# Side-chain substitutions in an antibody Fv against the tail terminator

The target, the tail terminator, whose residues appear without a chain prefix: MIYQAQYEITDQDLPVSTLKPEAIQRFTEDVLQLGMVINGPVEDPTLIDFDGIPWLQIRAEVRDAGQLLGSVGARA

The starting Fv, with VH and VL each numbered sequentially: VH: QVQLVQSGAEVKKPGASVKLSCKASGYTFTDYILHWVRQAPGQSLEWLGWIVPKNGWTQYSQKFQDRVTITRDTSARTSYMELSSLRSGDTAVYFCARTGKGTGGSTFAYWGKGTLVTVSS VL: DIQMTQSPDSLAVSLGERATINCKSSQSVFVPYRGKNYLAWYQQKPGQPPKVLIYWASKRYSGVPDRFSASGSGTDFTLTISSLQAADVAVYYCHQGADQPPTFGQGTKVEIK

Co-folded model of the target and the binder:
Amino acid sequence: MIYQAQYEITDQDLPVSTLKPEAIQRFTEDVLQLGMVINGPVEDPTLIDFDGIPWLQIRAEVRDAGQLLGSVGARA
Amino acid sequence: QVQLVQSGAEVKKPGASVKLSCKASGYTFTDYILHWVRQAPGQSLEWLGWIVPKNGWTQYSQKFQDRVTITRDTSARTSYMELSSLRSGDTAVYFCARTGKGTGGSTFAYWGKGTLVTVSS
Amino acid sequence: DIQMTQSPDSLAVSLGERATINCKSSQSVFVPYRGKNYLAWYQQKPGQPPKVLIYWASKRYSGVPDRFSASGSGTDFTLTISSLQAADVAVYYCHQGADQPPTFGQGTKVEIK
Repeated sequence: MIYQAQYEITDQDLPVSTLKPEAIQRFTEDVLQLGMVINGPVEDPTLIDFDGIPWLQIRAEVRDAGQLLGSVGARA
Repeated sequence: QVQLVQSGAEVKKPGASVKLSCKASGYTFTDYILHWVRQAPGQSLEWLGWIVPKNGWTQYSQKFQDRVTITRDTSARTSYMELSSLRSGDTAVYFCARTGKGTGGSTFAYWGKGTLVTVSS
Repeated sequence: DIQMTQSPDSLAVSLGERATINCKSSQSVFVPYRGKNYLAWYQQKPGQPPKVLIYWASKRYSGVPDRFSASGSGTDFTLTISSLQAADVAVYYCHQGADQPPTFGQGTKVEIK
């Protein structure tokens, strides 16, 4: 399934090249906290205007992590 | 009072470029994203892109990304939109717009009056 | 991209009667993290820029008369003018800000019958 989240940019003085990897890391951790894992490529983060302020929107296909976490390489 | 003042009408030939301006007043220019939206005669609104004035970040419509460039001059409190390789289908009124404070998403509470660009032989 | 489809394309309504405009999105415009449907309605008169009427699907923007109301969630939305006045003759647009790019409906022209 597709999971999508948005992350506030609190420091617009940082380059997007610094902000994107940090947001992707946070997205990956949030997906894991929901009991899921990323299943394929993470889409290049895009900017979205929320109330006049840029946010990073991140989207990826995800799947249930329970079986994967329980057994290394079990996915045959 | 928030105002967005746009440059005057333009008449262009196919293949030319046009650069339009949008001067902001009544708010801190660097605090809000500024959007560009066009409307062809008798048609709906079509989003072109936006700019973060503080740092110059832009995002463009996929349809226009090869031909549109949005810039700003923070000291002049002005954004510019340039559209290249003009064709008759680019005849439209071009607006700049800003999100309203506290309205959430991209709700455009403030609009310029628009600039008519006519592309004809 | 999220497609926005309005119905009808035009309608004629007698003064003082109710006008109803529908908007359907190709995907949900509900943003769970924010708990809001990011759906707006605009009014546009000839030679003027659009004027926002409604945001968050149902909330009237400041200064908008009570006769304008809106409802809906997810993918299906409605704008209602409870008692049409001459000043309400315009084209009305729905608009989503839930995903990039922001997109607009094709518009609904409202006229007096």

All structures and outcomes described here are computed predictions, and none has been measured.

## Design 1: VH W57F + VH G105R

VH W57 lies against target I9, V16, L19, L47 and P54, while VH G105 grazes D49, F50 and D51. Under this variant, interaction with the target is predicted to be strongly disfavoured relative to the starting Fv, which remains the template, the best design so far.

No reliable binding geometry emerges. The smaller ring may underfill a hydrophobic patch, or arginine may crowd CDR-H3; the effects cannot be separated.

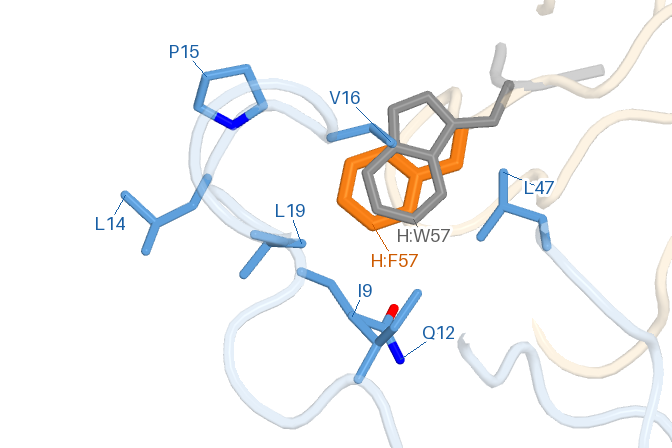
VH W57F (old side chain gray, new orange) beside target residues in blue, including I9, V16, L19 and L47. These views use one predicted model apiece and draw its polar contacts as dashes; the text goes by what most predictions agree on, which may be fewer bonds.

## Design 2: VH T103N + VL V31Q

The VH T103 backbone hydrogen-bonds to target D51, and VL V31 just reaches Q6. Computationally, the binder carrying these substitutions binds comparably to the template, which is retained.

VL Q31 hydrogen-bonds to Q6, but VH N103 makes no lasting contact. These changes, with others elsewhere, may cancel out.

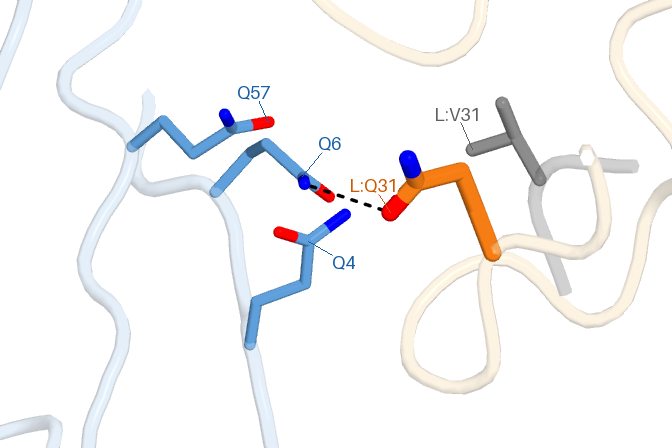
VL V31Q beside target Q4, Q6 and Q57.

## Design 3: VH D31L + VH G104Y + VH G105N

VH D31 lightly contacts target G52, VH G104 grazes D51, and VH G105 skims D49 through D51. With these substitutions in place, the target is predicted to be engaged worse than by the template.

VH N105 rests against D51, but VH L31 only brushes G52 and I53, and VH Y104 finds no stable partner. VH Q59 loses its hydrogen bond to the L47 backbone. The glycines may allow a loop shape that larger residues resist.

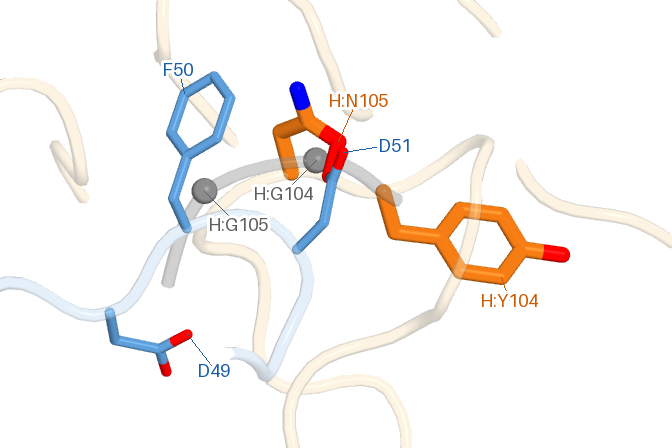
VH G105N + VH G104Y beside target D49, F50 and D51.

## Design 4: VH S106R

VH S106 hydrogen-bonds to the backbone of target D49. Under this variant, interaction with the target is expected to be disfavoured.

Arginine loses that bond and only grazes I48, D49 and F50, while VL Q100 loses its contact with I48. A short hydroxyl side chain apparently suits this close approach to the target backbone.

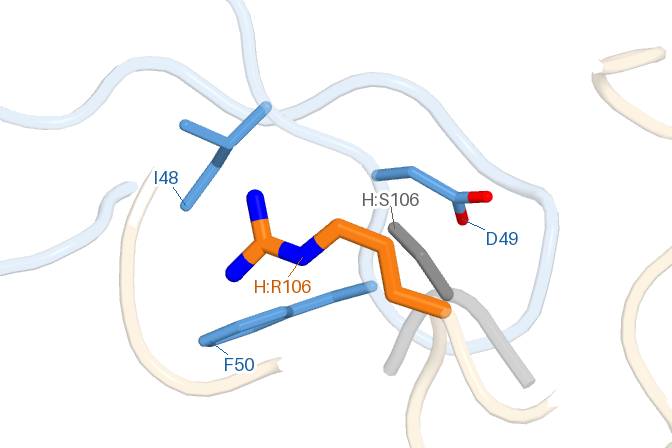
VH S106R beside target I48, D49 and F50.

## Design 5: VH I33F + VH G100R + VL Q100S

VH I33 contacts target D49, G52, I53 and P54 and shares a backbone hydrogen bond with G52. VH G100 brushes D51, and VL Q100 rests on I48. Computationally, this binder compares very unfavourably with the template.

The complex cannot be modelled with confidence. Added bulk at the VH positions could obstruct the fit, but no single substitution can be blamed.

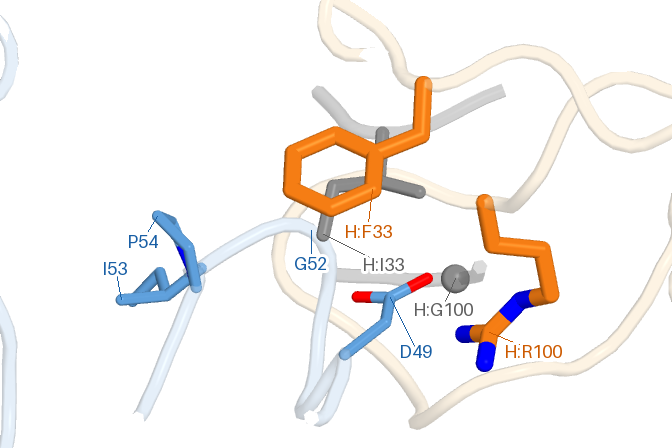
VH I33F + VH G100R beside target D49, G52, I53 and P54.

## Design 6: VL G97E

VL G97 lies just within reach of target I48 and F50. With glutamate in place, predicted engagement is far worse than with the template.

No dependable pose is found. A long, charged side chain is probably hard to accommodate near these hydrophobic residues, or it may distort CDR-L3.

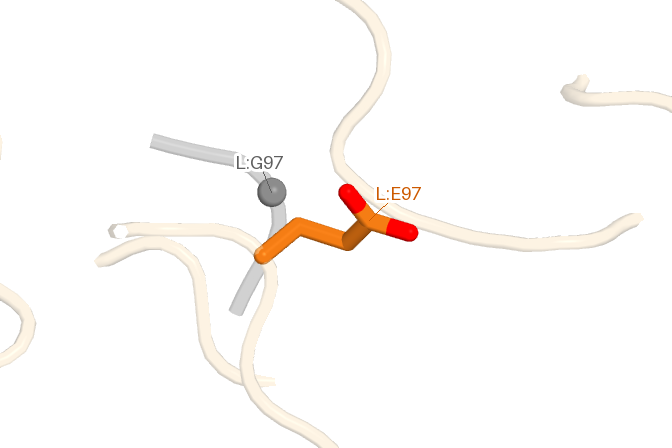
VL G97E, with no target residue close enough to be drawn.

## Design 7: VL R34F

VL R34 lies against target F50. Under this variant, interaction with the target is predicted to be favoured, and the design becomes the template.

Phenylalanine keeps F50 and adds W55, suggesting that a nonpolar ring suits this aromatic surface better than a flexible cation. VL V31 also settles against Q6, and the VL A98 backbone hydrogen-bonds to Q57.

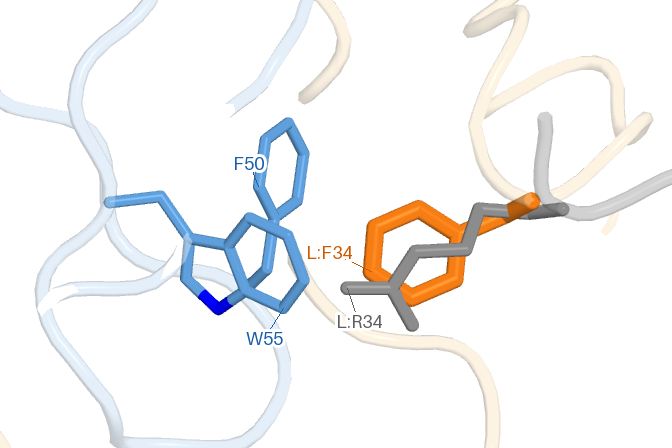
VL R34F beside target F50 and W55.

## Design 8: VH H35D + VL F34W

VH H35 touches and hydrogen-bonds to target D49; VL F34 contacts F50 and W55. Computationally, the binder carrying this pair binds much less favourably than the template.

Its placement on the target is uncertain. Repulsion between VH D35 and target D49 is plausible, although the larger tryptophan may also fit poorly.

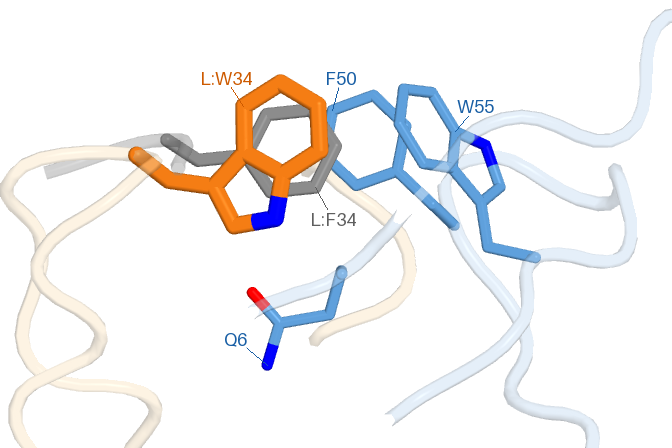
VL F34W beside target Q6, F50 and W55.

## Design 9: VL V31L + VL Y33K

VL V31 contacts target Q6 and F50. VL Y33 contacts Q6 and W55, and its backbone hydrogen-bonds to Q6. With both substitutions in place, modelled engagement improves, and both join the template.

VL L31 spans Q4 and F50, while VL K33 lies along Q6 and hydrogen-bonds to its backbone. VL P32 gains contact with Y3, and VL F34 with Q6. Together the substitutions seem to seat CDR-L1 better along the target's N-terminal strand.

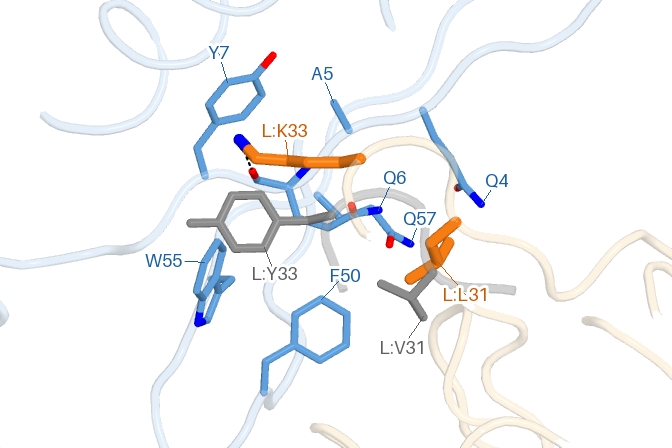
VL V31L + VL Y33K beside target Q4, Q6, F50 and W55.

## Design 10: VL A98Y + VL P102L

VL A98 now grazes target Q4, I48 and Q57, and VL P102 has no persistent target contact. Under this variant, interaction is predicted to be strongly disfavoured.

Without a trustworthy pose, contacts cannot explain the result. Tyrosine may be too large, or losing proline may reshape CDR-L3.

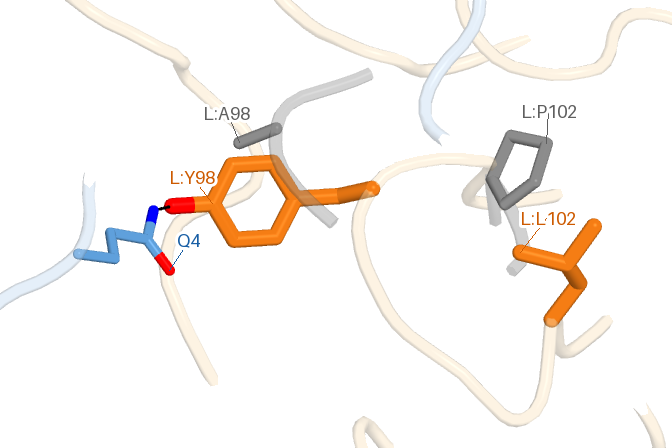
VL A98Y + VL P102L beside target Q4.

## Design 11: VH N55D + VL F34W

VH N55 hydrogen-bonds to the backbone of target Q12, and VL F34 contacts Q6, F50 and W55. Computationally, this binder fares far worse than the template.

No binding mode is well defined. Aspartate lacks asparagine's amide donor, which could cost the Q12 bond. Tryptophan is again suspect, though neither this design nor design 8 isolates it.

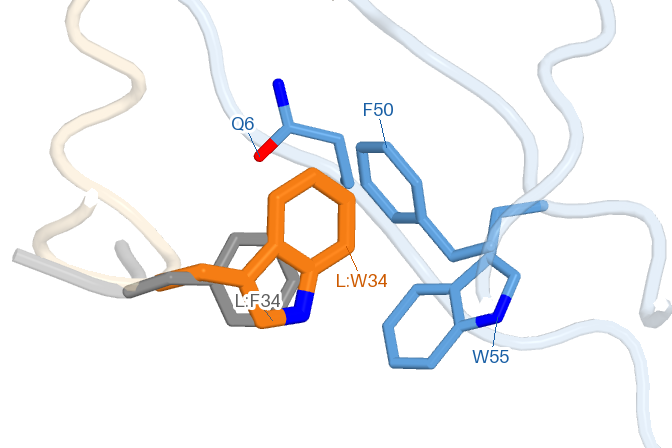
VL F34W, laid onto the template's pose, beside target Q6, F50 and W55.

## Design 12: VH I33M + VL G97S + VL D99Q

VH I33 covers target D49 and G52 through P54, and VL G97 brushes I48. VL D99 hydrogen-bonds to Q57 and forms a salt bridge with R59. With these substitutions in place, the target is expected to be engaged worse than by the template.

VH M33 keeps its predecessor's contacts except I53, and VL S97 has no steady partner. VL Q99 touches R59 but loses both polar interactions, a plausible cost of removing the charge. Packing is also lost at VH H35, VH K54 and VL L31.

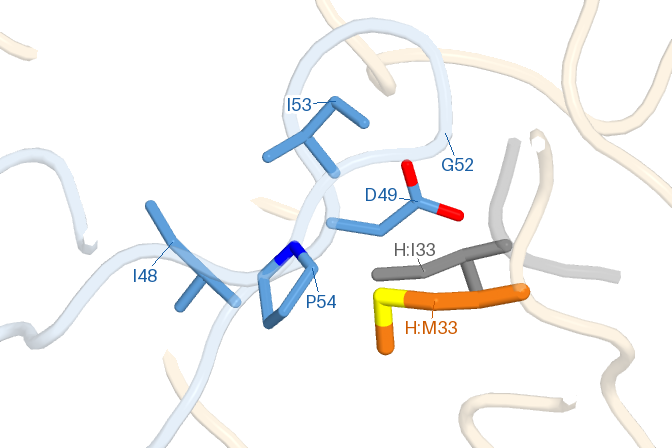
VH I33M beside target D49, G52, I53 and P54.

## Design 13: VH H35R

VH H35 sits against target D49 and hydrogen-bonds to it. Under this variant, predicted interaction is heavily disfavoured.

No credible complex emerges, although the charges are complementary. Histidine's compact shape and bonding geometry probably matter more here than positive charge.

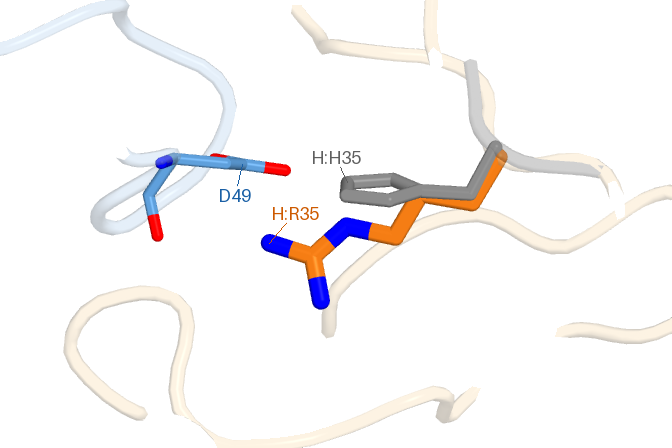
VH H35R, laid onto the template's pose, beside target D49.

## Design 14: VH W57F + VL Y38M + VL Q100M

VH W57 contacts target I9, V16, L47 and P54; VL Y38 meets F50, and VL Q100 meets I48. Computationally, the binder carrying these substitutions binds less favourably than the template.

VL M38 retains F50 and VL M100 spans T46 through I48, but VH F57 reaches only P15 and V16. Reduced hydrophobic coverage may contribute, as may CDR-L1, which gains a W55 contact but loses others with Y3, F50 and the Q6 backbone.

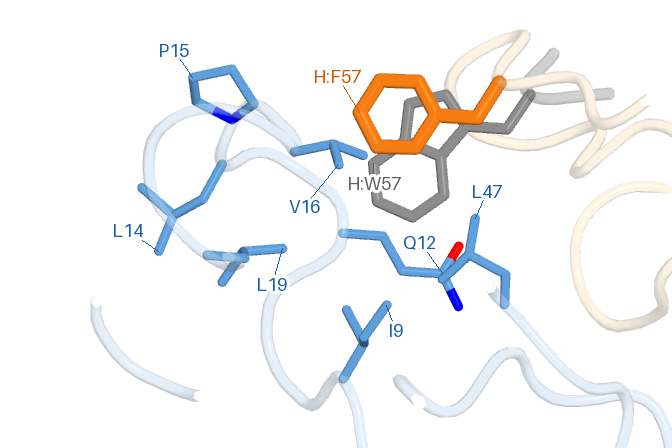
VH W57F beside target I9, P15, V16 and L47.

## Design 15: VH T99S + VL K33F + VL Q100D

VH T99 hydrogen-bonds to target D49 and the G52 backbone, VL K33 bonds to the Q6 backbone, and VL Q100 contacts I48. With these substitutions in place, modelled engagement falls far below the template's.

VH S99 only skims D49, D51 and G52, VL F33 rests on A5, and VL D100 scarcely reaches L47. The lost hydrogen bonds probably matter: threonine's methyl may orient its hydroxyl, and a phenyl ring cannot replace lysine's donor.

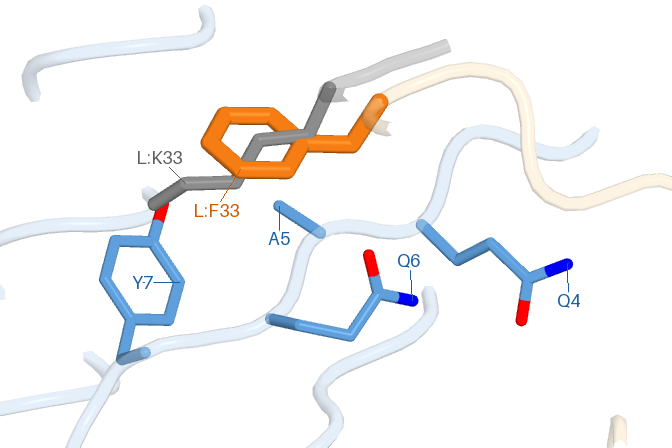
VL K33F beside target Q4, A5, Q6 and Y7.

## Design 16: VH H35R + VH G102H

VH H35 hydrogen-bonds to target D49, and the VH G102 backbone to D51. Under this variant, interaction is expected to be strongly disfavoured.

VH R35 forms a salt bridge with D49, but VH H102 loses the D51 bond. VH Y32 also parts from G52, and VH W57 from P54. Given design 13, arginine probably disturbs the surrounding fit even when its charge is paired.

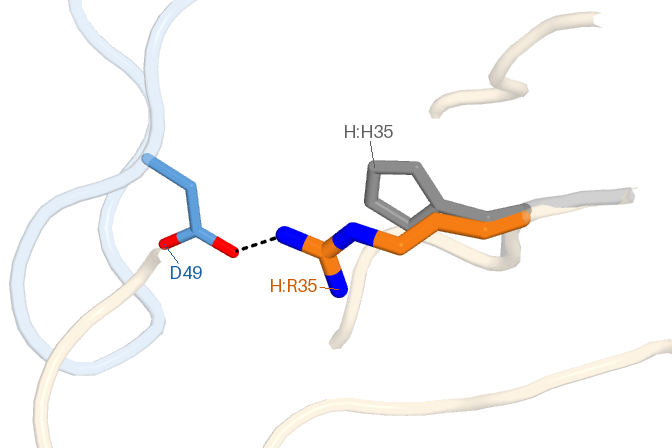
VH H35R beside target D49, with the template laid onto the new pose.

## Design 17: VH Y32M + VH I33M + VL P32R

VH Y32 contacts target D51 and G52, VH I33 covers D49 and G52 through P54, and VL P32 meets Y3. Computationally, this binder compares favourably with the template and replaces it.

VH M32 touches G52, VH M33 preserves isoleucine's contacts and backbone bond, and VL R32 lies against Y3. VH Q59 loses its bond to the L47 backbone. These contacts do not explain the gain, and no substitution can be credited alone.

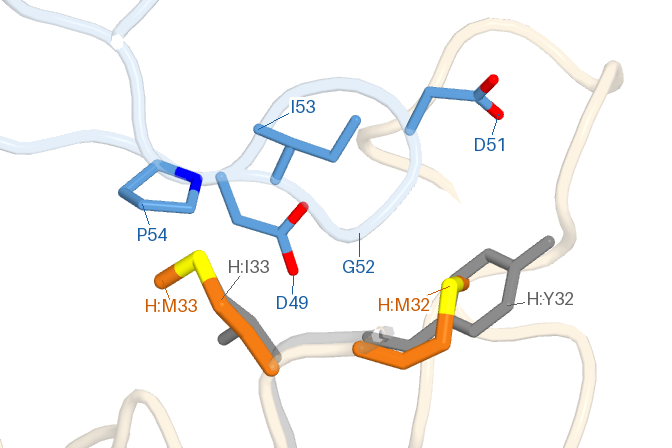
VH Y32M + VH I33M beside target D49, D51, G52, I53 and P54.

## Design 18: VH H35F + VH G105N + VL Q100I

VH H35 hydrogen-bonds to target D49, VH G105 now shares a backbone hydrogen bond with D51, and VL Q100 contacts I48. With these substitutions in place, the target is predicted to be engaged far worse than by the template.

VH F35 touches D49 without hydrogen-bonding, VH N105 trades the D51 bond for one to the D49 backbone, and VL I100 merely brushes L47. VL L31 and VL Y38 lose F50. New bonds from VH Q59 and VH S106 apparently cannot compensate.

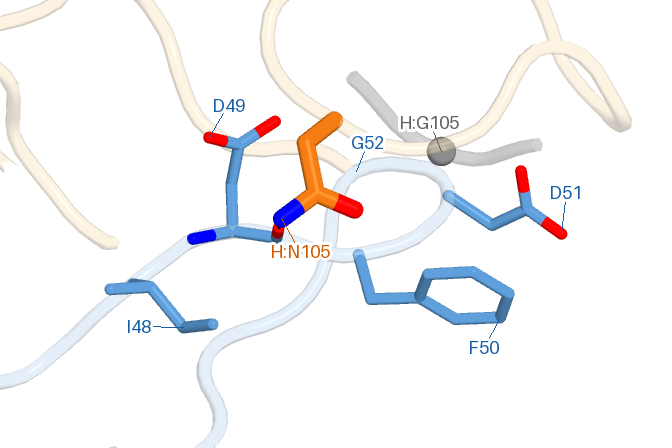
VH G105N beside target D49, F50 and D51.

## The resulting Fv

Design 17 is the best overall, carrying VH Y32M + VH I33M + VL V31L + VL P32R + VL Y33K + VL R34F. It is predicted to bind far better than the starting Fv, with moderate confidence in the modelled interface.

Its sequence: VH: QVQLVQSGAEVKKPGASVKLSCKASGYTFTDMMLHWVRQAPGQSLEWLGWIVPKNGWTQYSQKFQDRVTITRDTSARTSYMELSSLRSGDTAVYFCARTGKGTGGSTFAYWGKGTLVTVSS VL: DIQMTQSPDSLAVSLGERATINCKSSQSVFLRKFGKNYLAWYQQKPGQPPKVLIYWASKRYSGVPDRFSASGSGTDFTLTISSLQAADVAVYYCHQGADQPPTFGQGTKVEIK

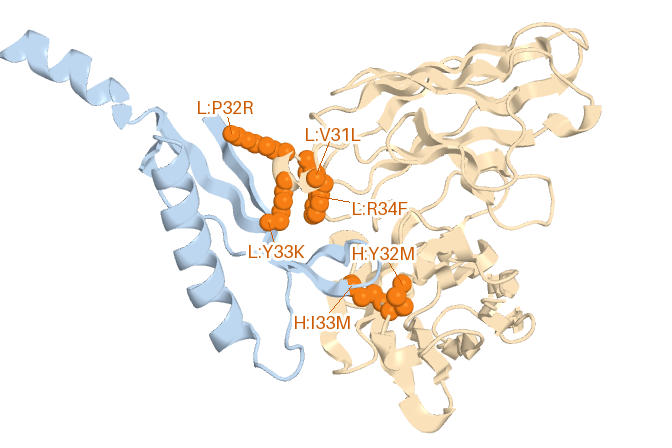
The final complex, with the target pale blue, the binder pale orange and side chains that differ from the start as orange spheres.

## What the target wants from a binder

Around target D49, D51 and G52, the predictions favour compact, precisely placed hydrogen-bonding groups: VH H35, VH T99, VH S106 and the backbones of VH G102 and VH G105. Methionine or isoleucine at VH 33 covers the adjoining I53 and P54.

On the hydrophobic surfaces they favour aromatic rings. VL F34 against F50 and W55 is the only improvement isolated to one substitution. VL Y38 also meets F50, and VH W57 covers I9, V16, L19 and L47. Combined substitutions support, less directly, leucine at VL 31, a lysine donor at VL 33 for the Q6 backbone, an amide at VH 55 for the Q12 backbone, an acid at VL 99 for Q57 and R59, and glutamine at VL 100 against I48.

The predictions argue most clearly against arginine at VH 35 or VH 106 and glutamate at VL 97. Other replacements of VH H35, larger residues at the CDR-H3 glycines, VH W57F and VL F34W occur only in disfavoured combinations and warrant caution. Near the target's aspartates, fit appears to count for more than added positive charge.